Client: The target is a WYL domain-containing protein from Sphingomonadales: MLFENDNGAETALREGIARKRCVSAVYNKRTVIVAPHQMFERHGDLFVRGVTVEIDGQKPREAKMGTFKLAGLKDVEITRKLFRPQADLLAAAEPHAADNVLTAVS

The starting nanobody, numbered sequentially along its chain, is: QVQLVESGGGSAQPGGSLRLSCAVSGSIFSIYSMGWFRQAPGKQRELVARINSIIGTINYADSVKGRFTISRDNGWNTVYLQSNSLKPEDSAVYYCNVRGWGGDSEPIRKYWGQGTQVTVSS

Folding the sequences together gives this model.
């Protein structure tokens, strides 16, 4: 299994989950700041569940748990911004039977 | 007011070297990223090299791996790009980039230098 060399996204997201620090990325040509909660694998692809806290400098109206395919994230970096895990939002996220959880906030 | 001042650009022969520097001054929020981007005429700005200050990871563009080395001083006041084995394809304006956390409730901020020209003769 080769996780390294995917532009560093997996390393930054794993560290963000472990340290409870937000991660900066480019997604759909917009800069997002995400609080990463859980990383999982599904059919050979890596995904992260996280709460978006900024989109192009703007705070979303509501906190929502989103799912991001790592291959769709560019320019991924861990930041200094801490977050508190939103366990209720993570618990409400519907698991897929094929999901293999690799790490999550604790 | 944050200011980024690049230096070290100029002309080189193929196979030559240049060392770019970027001095960061002013009121600085929590920096998490320092790096270099470049833009050649008619092309989009592209990442050259970047250091994450939180976990120390370094990313290089595939086109410069093994030839360029990014580094910084201990205080994170200066970032360097040692550019070896230069090729005509490396000719571009090189921009310093710094990214920082703006504090509670403030957005992530991105700072750019004015750019320094690197020209590698063919």

Consultant: All structures and outcomes here are computed predictions, with no experimental confirmation.

Client: What does N52R/S53K do in the binder's CDR2?

Consultant: It is predicted to be very damaging. N52 hydrogen-bonds to the backbone of target I78, and S53 grazes target R80. The candidate has no reliable placement, perhaps because long, positive side chains fit poorly beside that arginine.

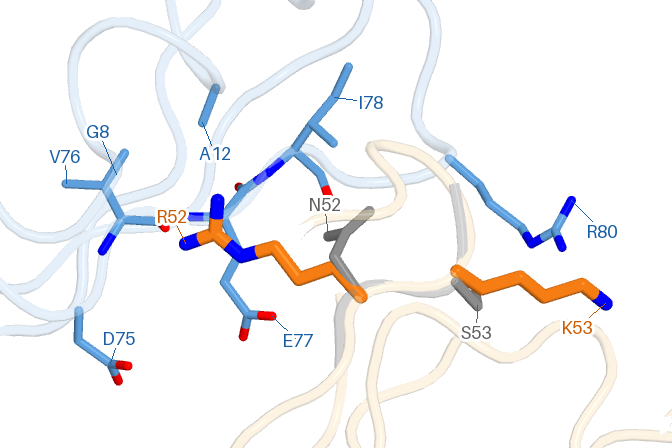
N52R/S53K overlaid on the earlier pose near target I78 and R80, with old side chains gray, new ones orange and target residues blue. Dashes in these pictures mark polar contacts in a single prediction; the description keeps to bonds found in a majority of the models.

Client: And S33N/R50P, in CDR1 and CDR2?

Consultant: This candidate is much less likely to bind, by the model. S33 hydrogen-bonds to target E77, while R50 forms salt bridges with target D75 and E77. No convincing pose emerges. Proline cannot pair with those acids and may distort the binder's strand.

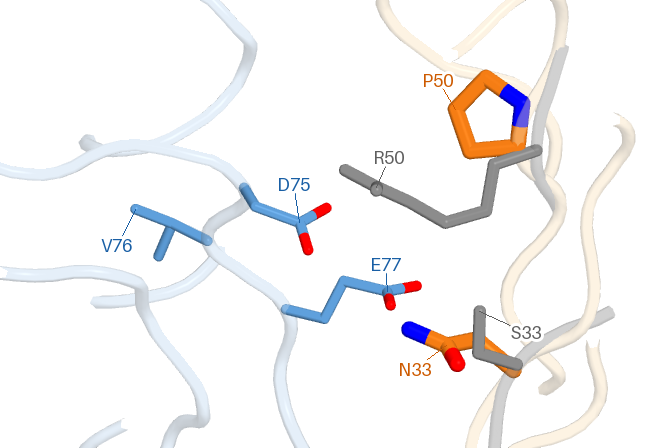
S33N/R50P overlaid on the earlier pose beside target D75 and E77.

Client: How about Y32F/P107I?

Consultant: It is predicted to be tolerated, without a gain, so the baseline stays. In CDR1, F32 rests against target S24, E77 and T79 just as tyrosine does. In CDR3, I107 extends proline's contact with target G57 to E54 and K59, to no evident benefit.

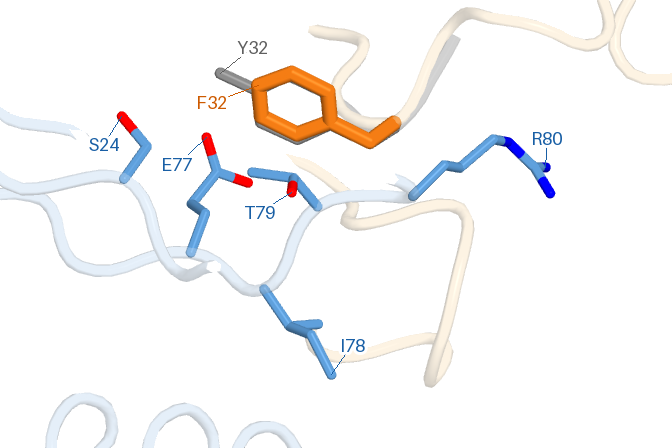
Y32F among target S24, E77 and T79.

Client: What happens with N59G/G103S?

Consultant: The candidate is expected to be a stronger binder and becomes the baseline. CDR2 gives up N59's hydrogen bond to the backbone of target N7, and CDR3 position 103 makes no lasting contact either way. However, binder W101 now lies against target I33 and hydrogen-bonds to target E54, so the benefit may be indirect.

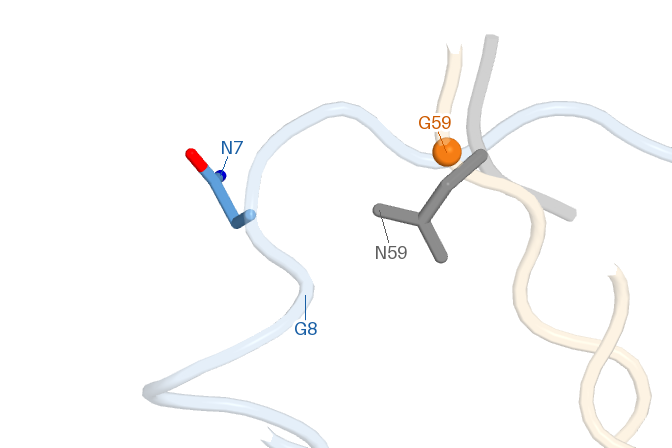
N59G near target N7 and G8.

Client: What about Y32F/G56F?

Consultant: Predicted binding is essentially unchanged, and neither substitution is kept. In this baseline Y32 hydrogen-bonds to target S24. F32 loses that bond but preserves the packing, while binder R99 picks up a bond to the same serine. CDR2 position 56 stays clear of the target.

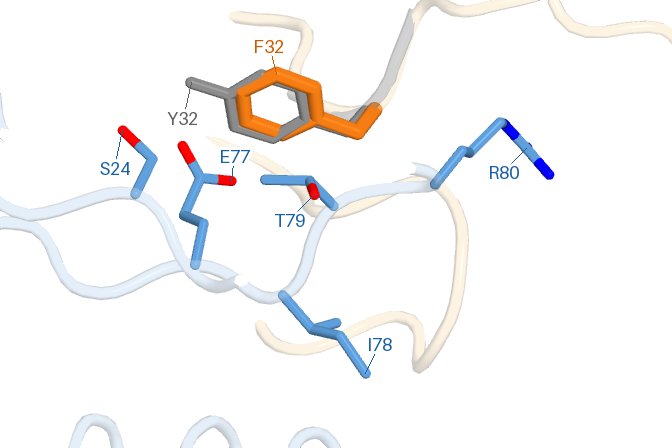
Y32F beside target S24, E77 and T79.

Client: How does I55F/I58H fare in CDR2?

Consultant: It is predicted to bind far more weakly. I55 sits against target E15 and I78, and F55 also reaches the helix residues T11 and A12. H58 trades a faint touch on target N5 for packing on target F3. These added contacts do not explain the decline.

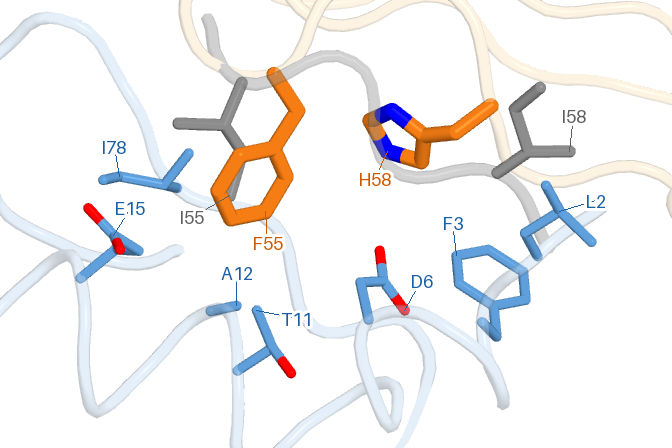
I55F/I58H near target F3, T11, A12, E15 and I78.

Client: And Y32R/I55F?

Consultant: By the score it is far inferior. The baseline's contacts, from Y32 to target S24, E77 and T79 and from I55 to target E15 and I78, give way to an uncertain pose. Arginine may replace a flat ring poorly, but F55 could also be responsible.

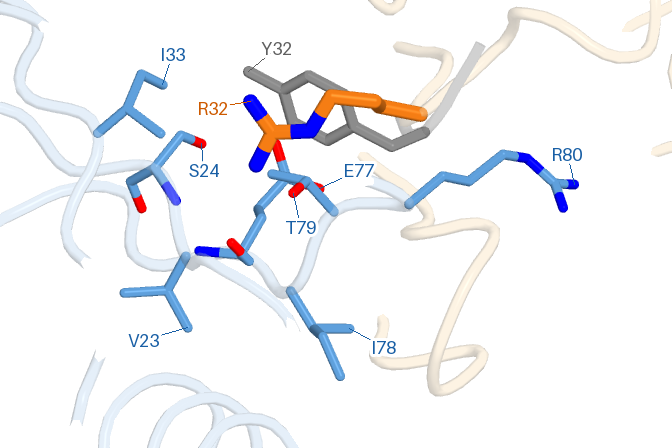
Y32R overlaid on the earlier pose near target S24, E77 and T79.

Client: What comes of S30D/Y32N in CDR1?

Consultant: Expect a much weaker binder. D30 turns a slight contact with target R80 into a salt bridge, and N32 hydrogen-bonds to target E77 and the I78 backbone. Yet position 32 leaves target S24, binder I31 loses its bond to R80, and binder W101 and I108 lose theirs to target E54. The new polar contacts apparently cannot compensate.

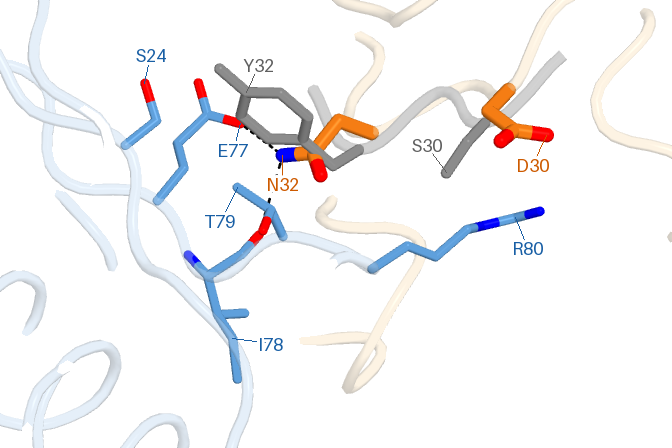
S30D/Y32N near target S24, E77, I78 and R80.

Client: What about Y32T/I108A?

Consultant: The model makes binding far less likely. In the baseline, Y32 covers target S24, E77 and T79, and the backbone of I108 in CDR3 bonds to target E54. Shrinking both side chains leaves no dependable pose, possibly because each loop loses support.

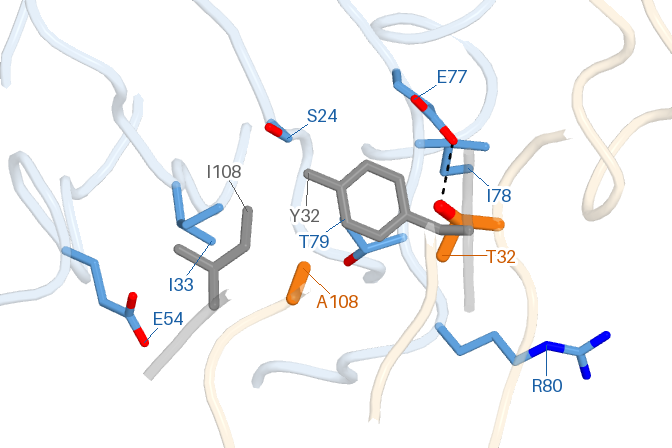
Y32T/I108A near target S24, I33, E54 and T79.

Client: And Y32Q/I108T?

Consultant: This pair is also predicted to be severely damaging. The model cannot place it with confidence, so neither the packing at 32 nor the bond to target E54 can be assumed. Glutamine is longer than threonine but still lacks tyrosine's broad face.

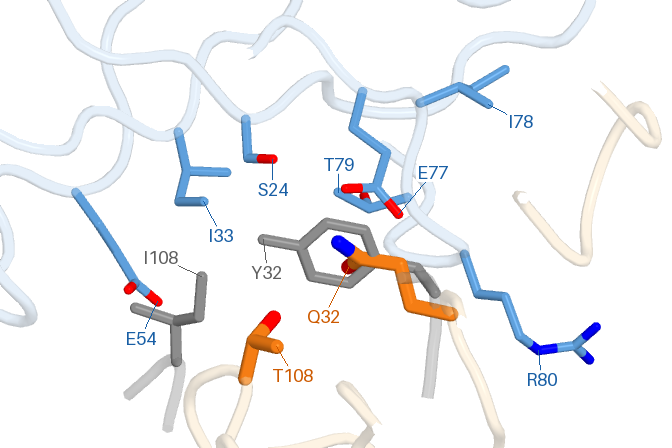
Y32Q/I108T near target S24, I33, E54 and T79.

Client: How does Y32N/I54V do?

Consultant: It is expected to be a much weaker binder. In CDR2, V54 keeps isoleucine's contacts with target I78, T79 and R80. N32 bonds to target E77 and the I78 and R80 backbone but abandons S24. Binder I31 lets go of R80, and binder W101 of target I33 and E54. Losing the ring seems the likelier cause.

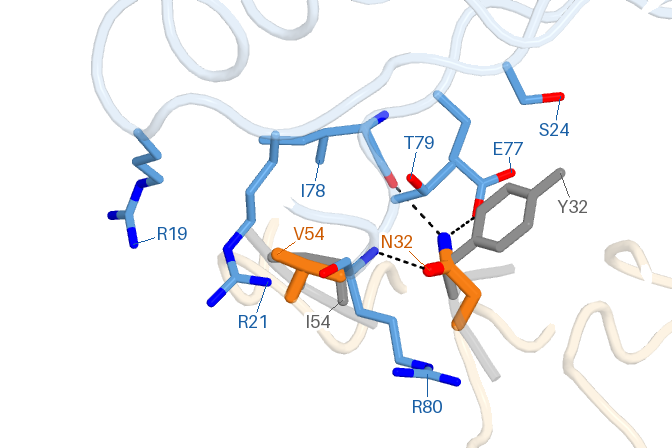
Y32N/I54V along target E77 to R80.

Client: What does I54V/I55L give?

Consultant: It is predicted to bind more tightly, and both substitutions enter the baseline. V54 still meets target I78, T79 and R80, and L55 still meets target E15 and I78. Neighbouring binder S53 gains hydrogen bonds to R80. Reshaping these aliphatic side chains may seat the loop better.

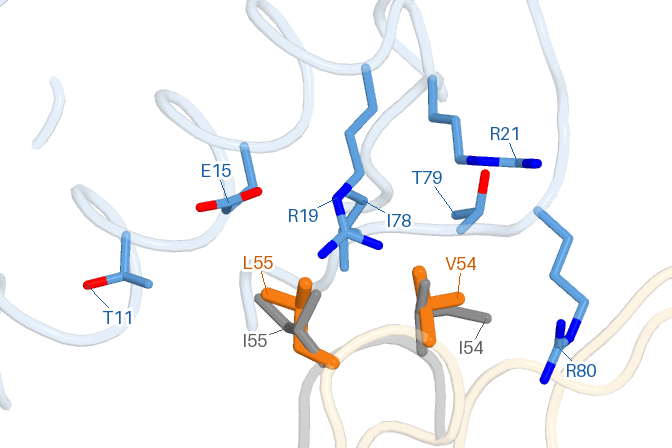
I54V/I55L against target E15, I78, T79 and R80.

Client: And S30M/D104S?

Consultant: That candidate is far inferior by the score. S30 only brushes target R80, and D104 in CDR3 only brushes target K81, yet no reliable pose remains. Losing a negative charge near these basic residues might matter, but such faint contacts explain little.

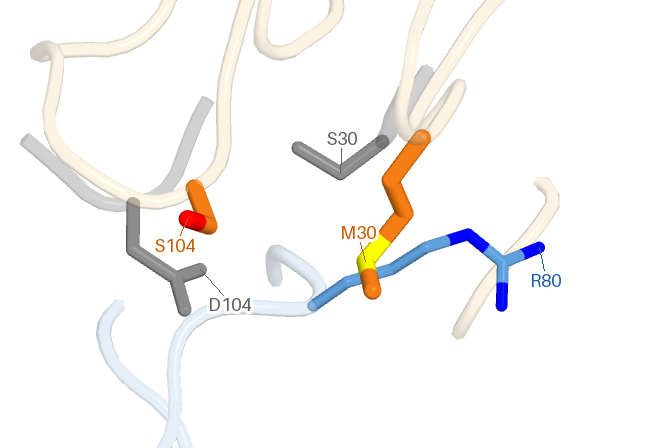
S30M/D104S overlaid on the earlier pose near target R80.

Client: What about S30A/R99T?

Consultant: It is much less likely to bind, by the model, and its placement is uncertain. S30 has little contact with target R80 to lose, whereas R99 in CDR3 forms a salt bridge with target E77. Threonine lacks the necessary charge and reach, though the substitutions cannot be judged separately.

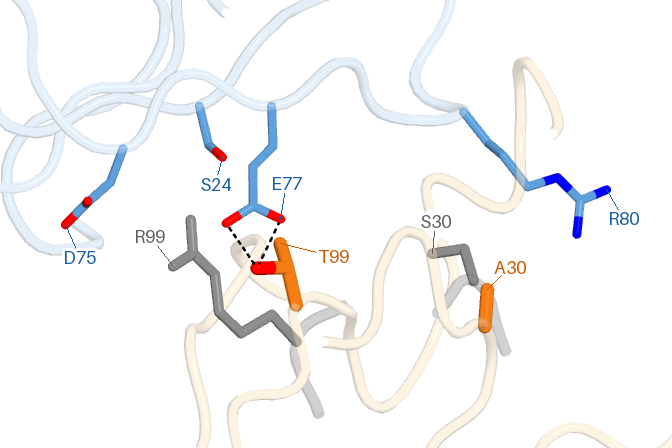
S30A/R99T near target D75, E77 and R80.

Client: How does Y32T/I108V turn out?

Consultant: Predicted binding is far weaker. V108 preserves the packing on target I33 and the backbone bond to target E54. T32 still touches target E77 and T79 but loses S24, while the bonds from binder I31 to target R80 and binder K110 to target T31 disappear. Suspicion again falls on position 32.

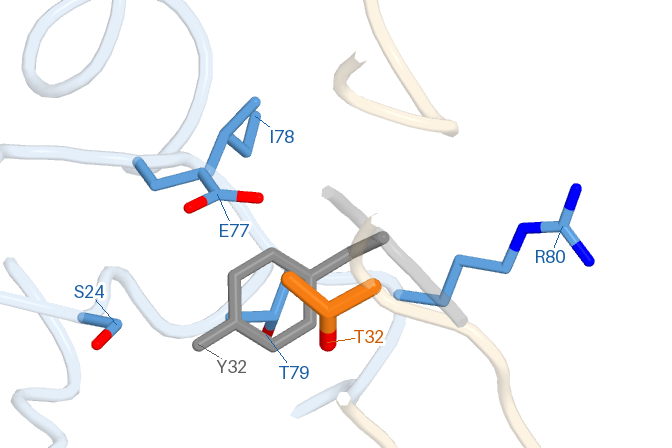
Y32T near target S24, E77 and T79.

Client: And S53L/I108L?

Consultant: It is predicted to be advantageous and becomes the baseline. L53 gives up serine's hydrogen bonds to target R80, and L108 keeps the backbone bond to target E54 but no longer rests on target I33. Binder N52 gains a hydrogen bond to target E77, which may help, but the contacts do not fully account for the gain.

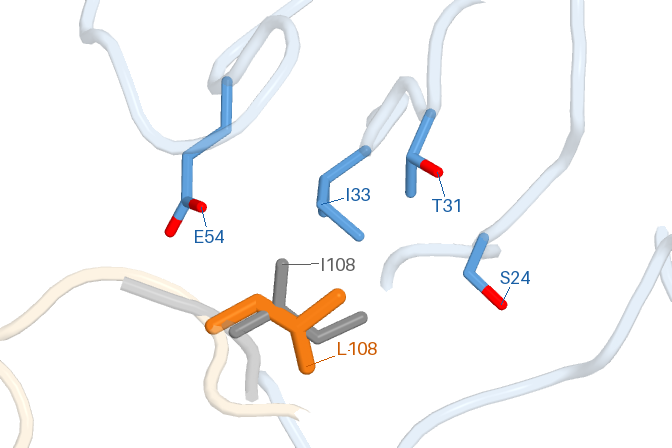
I108L near target I33 and E54.

Client: What does F29Y/Y32N do in CDR1?

Consultant: It gives what is expected to be a far weaker binder. Position 29 has no lasting target contact before or after. N32 bonds to the backbone of target I78 and R80 but loses S24 and E77, and binder W101 loses target I33, E54 and T79. Each asparagine candidate disturbs W101, suggesting that the ring at 32 helps position CDR3.

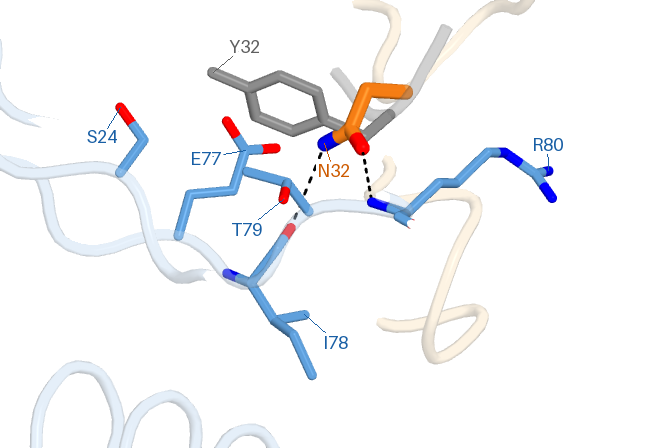
Y32N near target S24, I78, T79 and R80.

Client: How about S30I/Y32R?

Consultant: The prediction is that it is highly damaging. S30's light touch on target R80 and Y32's hold on target S24, E77 and T79 give way to no credible pose. Although arginine could in principle pair with E77, neither candidate carrying it at 32 settles onto the target.

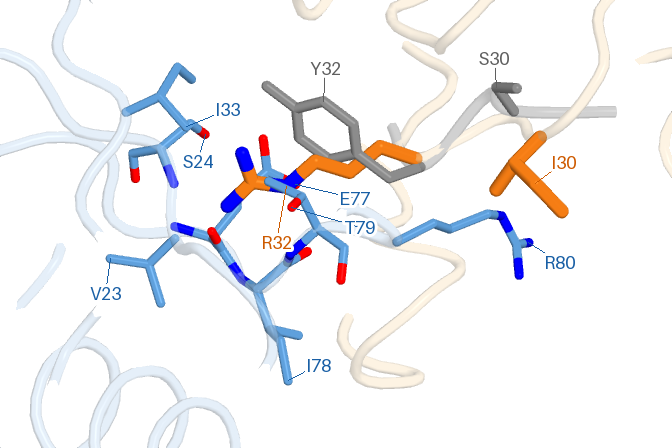
S30I/Y32R overlaid on the earlier pose near target S24, E77 and R80.

Client: And I58V/G59W in CDR2?

Consultant: It is about level by the score, so the baseline stands. Position 58 stays off the target, and W59 loses glycine's glancing contact with target M1. Even a large ring seems acceptable at this edge of the interface.

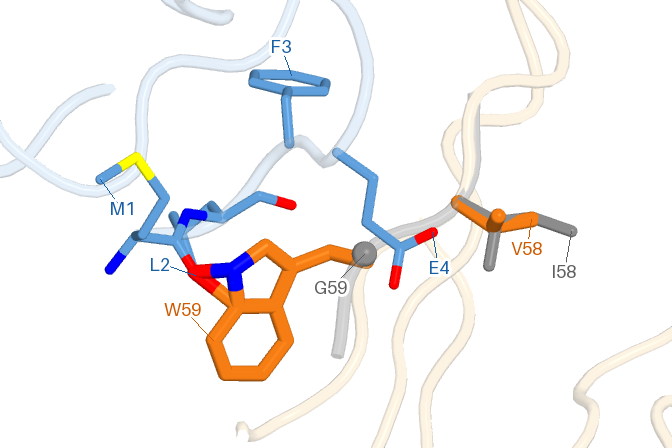
I58V/G59W near target M1 to E4.

Client: Which design is best overall?

Consultant: The baseline carrying S53L/I54V/I55L/N59G/G103S/I108L. It has a confidently modelled interface and is predicted to bind much more tightly than the start. Its sequence is: QVQLVESGGGSAQPGGSLRLSCAVSGSIFSIYSMGWFRQAPGKQRELVARINLVLGTIGYADSVKGRFTISRDNGWNTVYLQSNSLKPEDSAVYYCNVRGWGSDSEPLRKYWGQGTQVTVSS

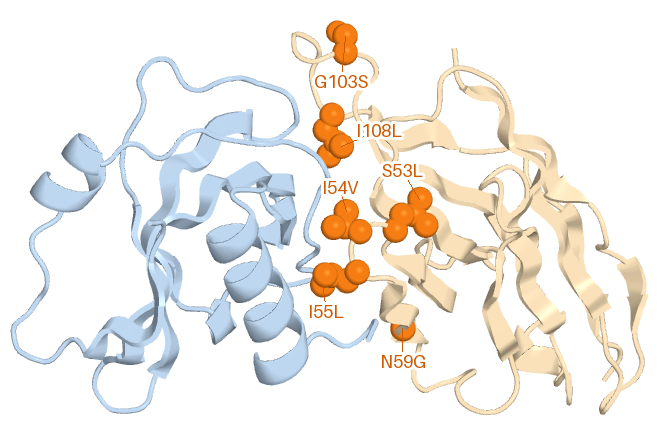
The final complex, with the target pale blue, the binder pale orange and side chains that differ from the start as orange spheres.

Client: What does this target want from a binder?

Consultant: The predictions favor a close fit along target E77 to K81, with an aromatic ring at binder 32 over target S24, E77 and T79. Tyrosine or phenylalanine serves. Target E77 takes a salt bridge from binder R50 and hydrogen bonds from S33 and N52, while binder N52 and I31 also bond to target I78 and R80.

They favor aliphatic side chains at binder 54 and 55, here valine and leucine, around target I78. In CDR3, W101 lies against target I33, T79 and K81, both it and the L108 backbone bond to target E54, and K110 bonds to target T31. Binder 56, 58, 59 and 107 appear more permissive.

The predictions argue against nonaromatic residues at binder 32 and phenylalanine at 55. They also suggest caution in changing S30, S33, R50, N52, D104 or R99, although R99's salt bridge is absent from the final model. Because substitutions always come in pairs, these individual preferences remain inferences, and extra contacts alone do not ensure tighter predicted binding.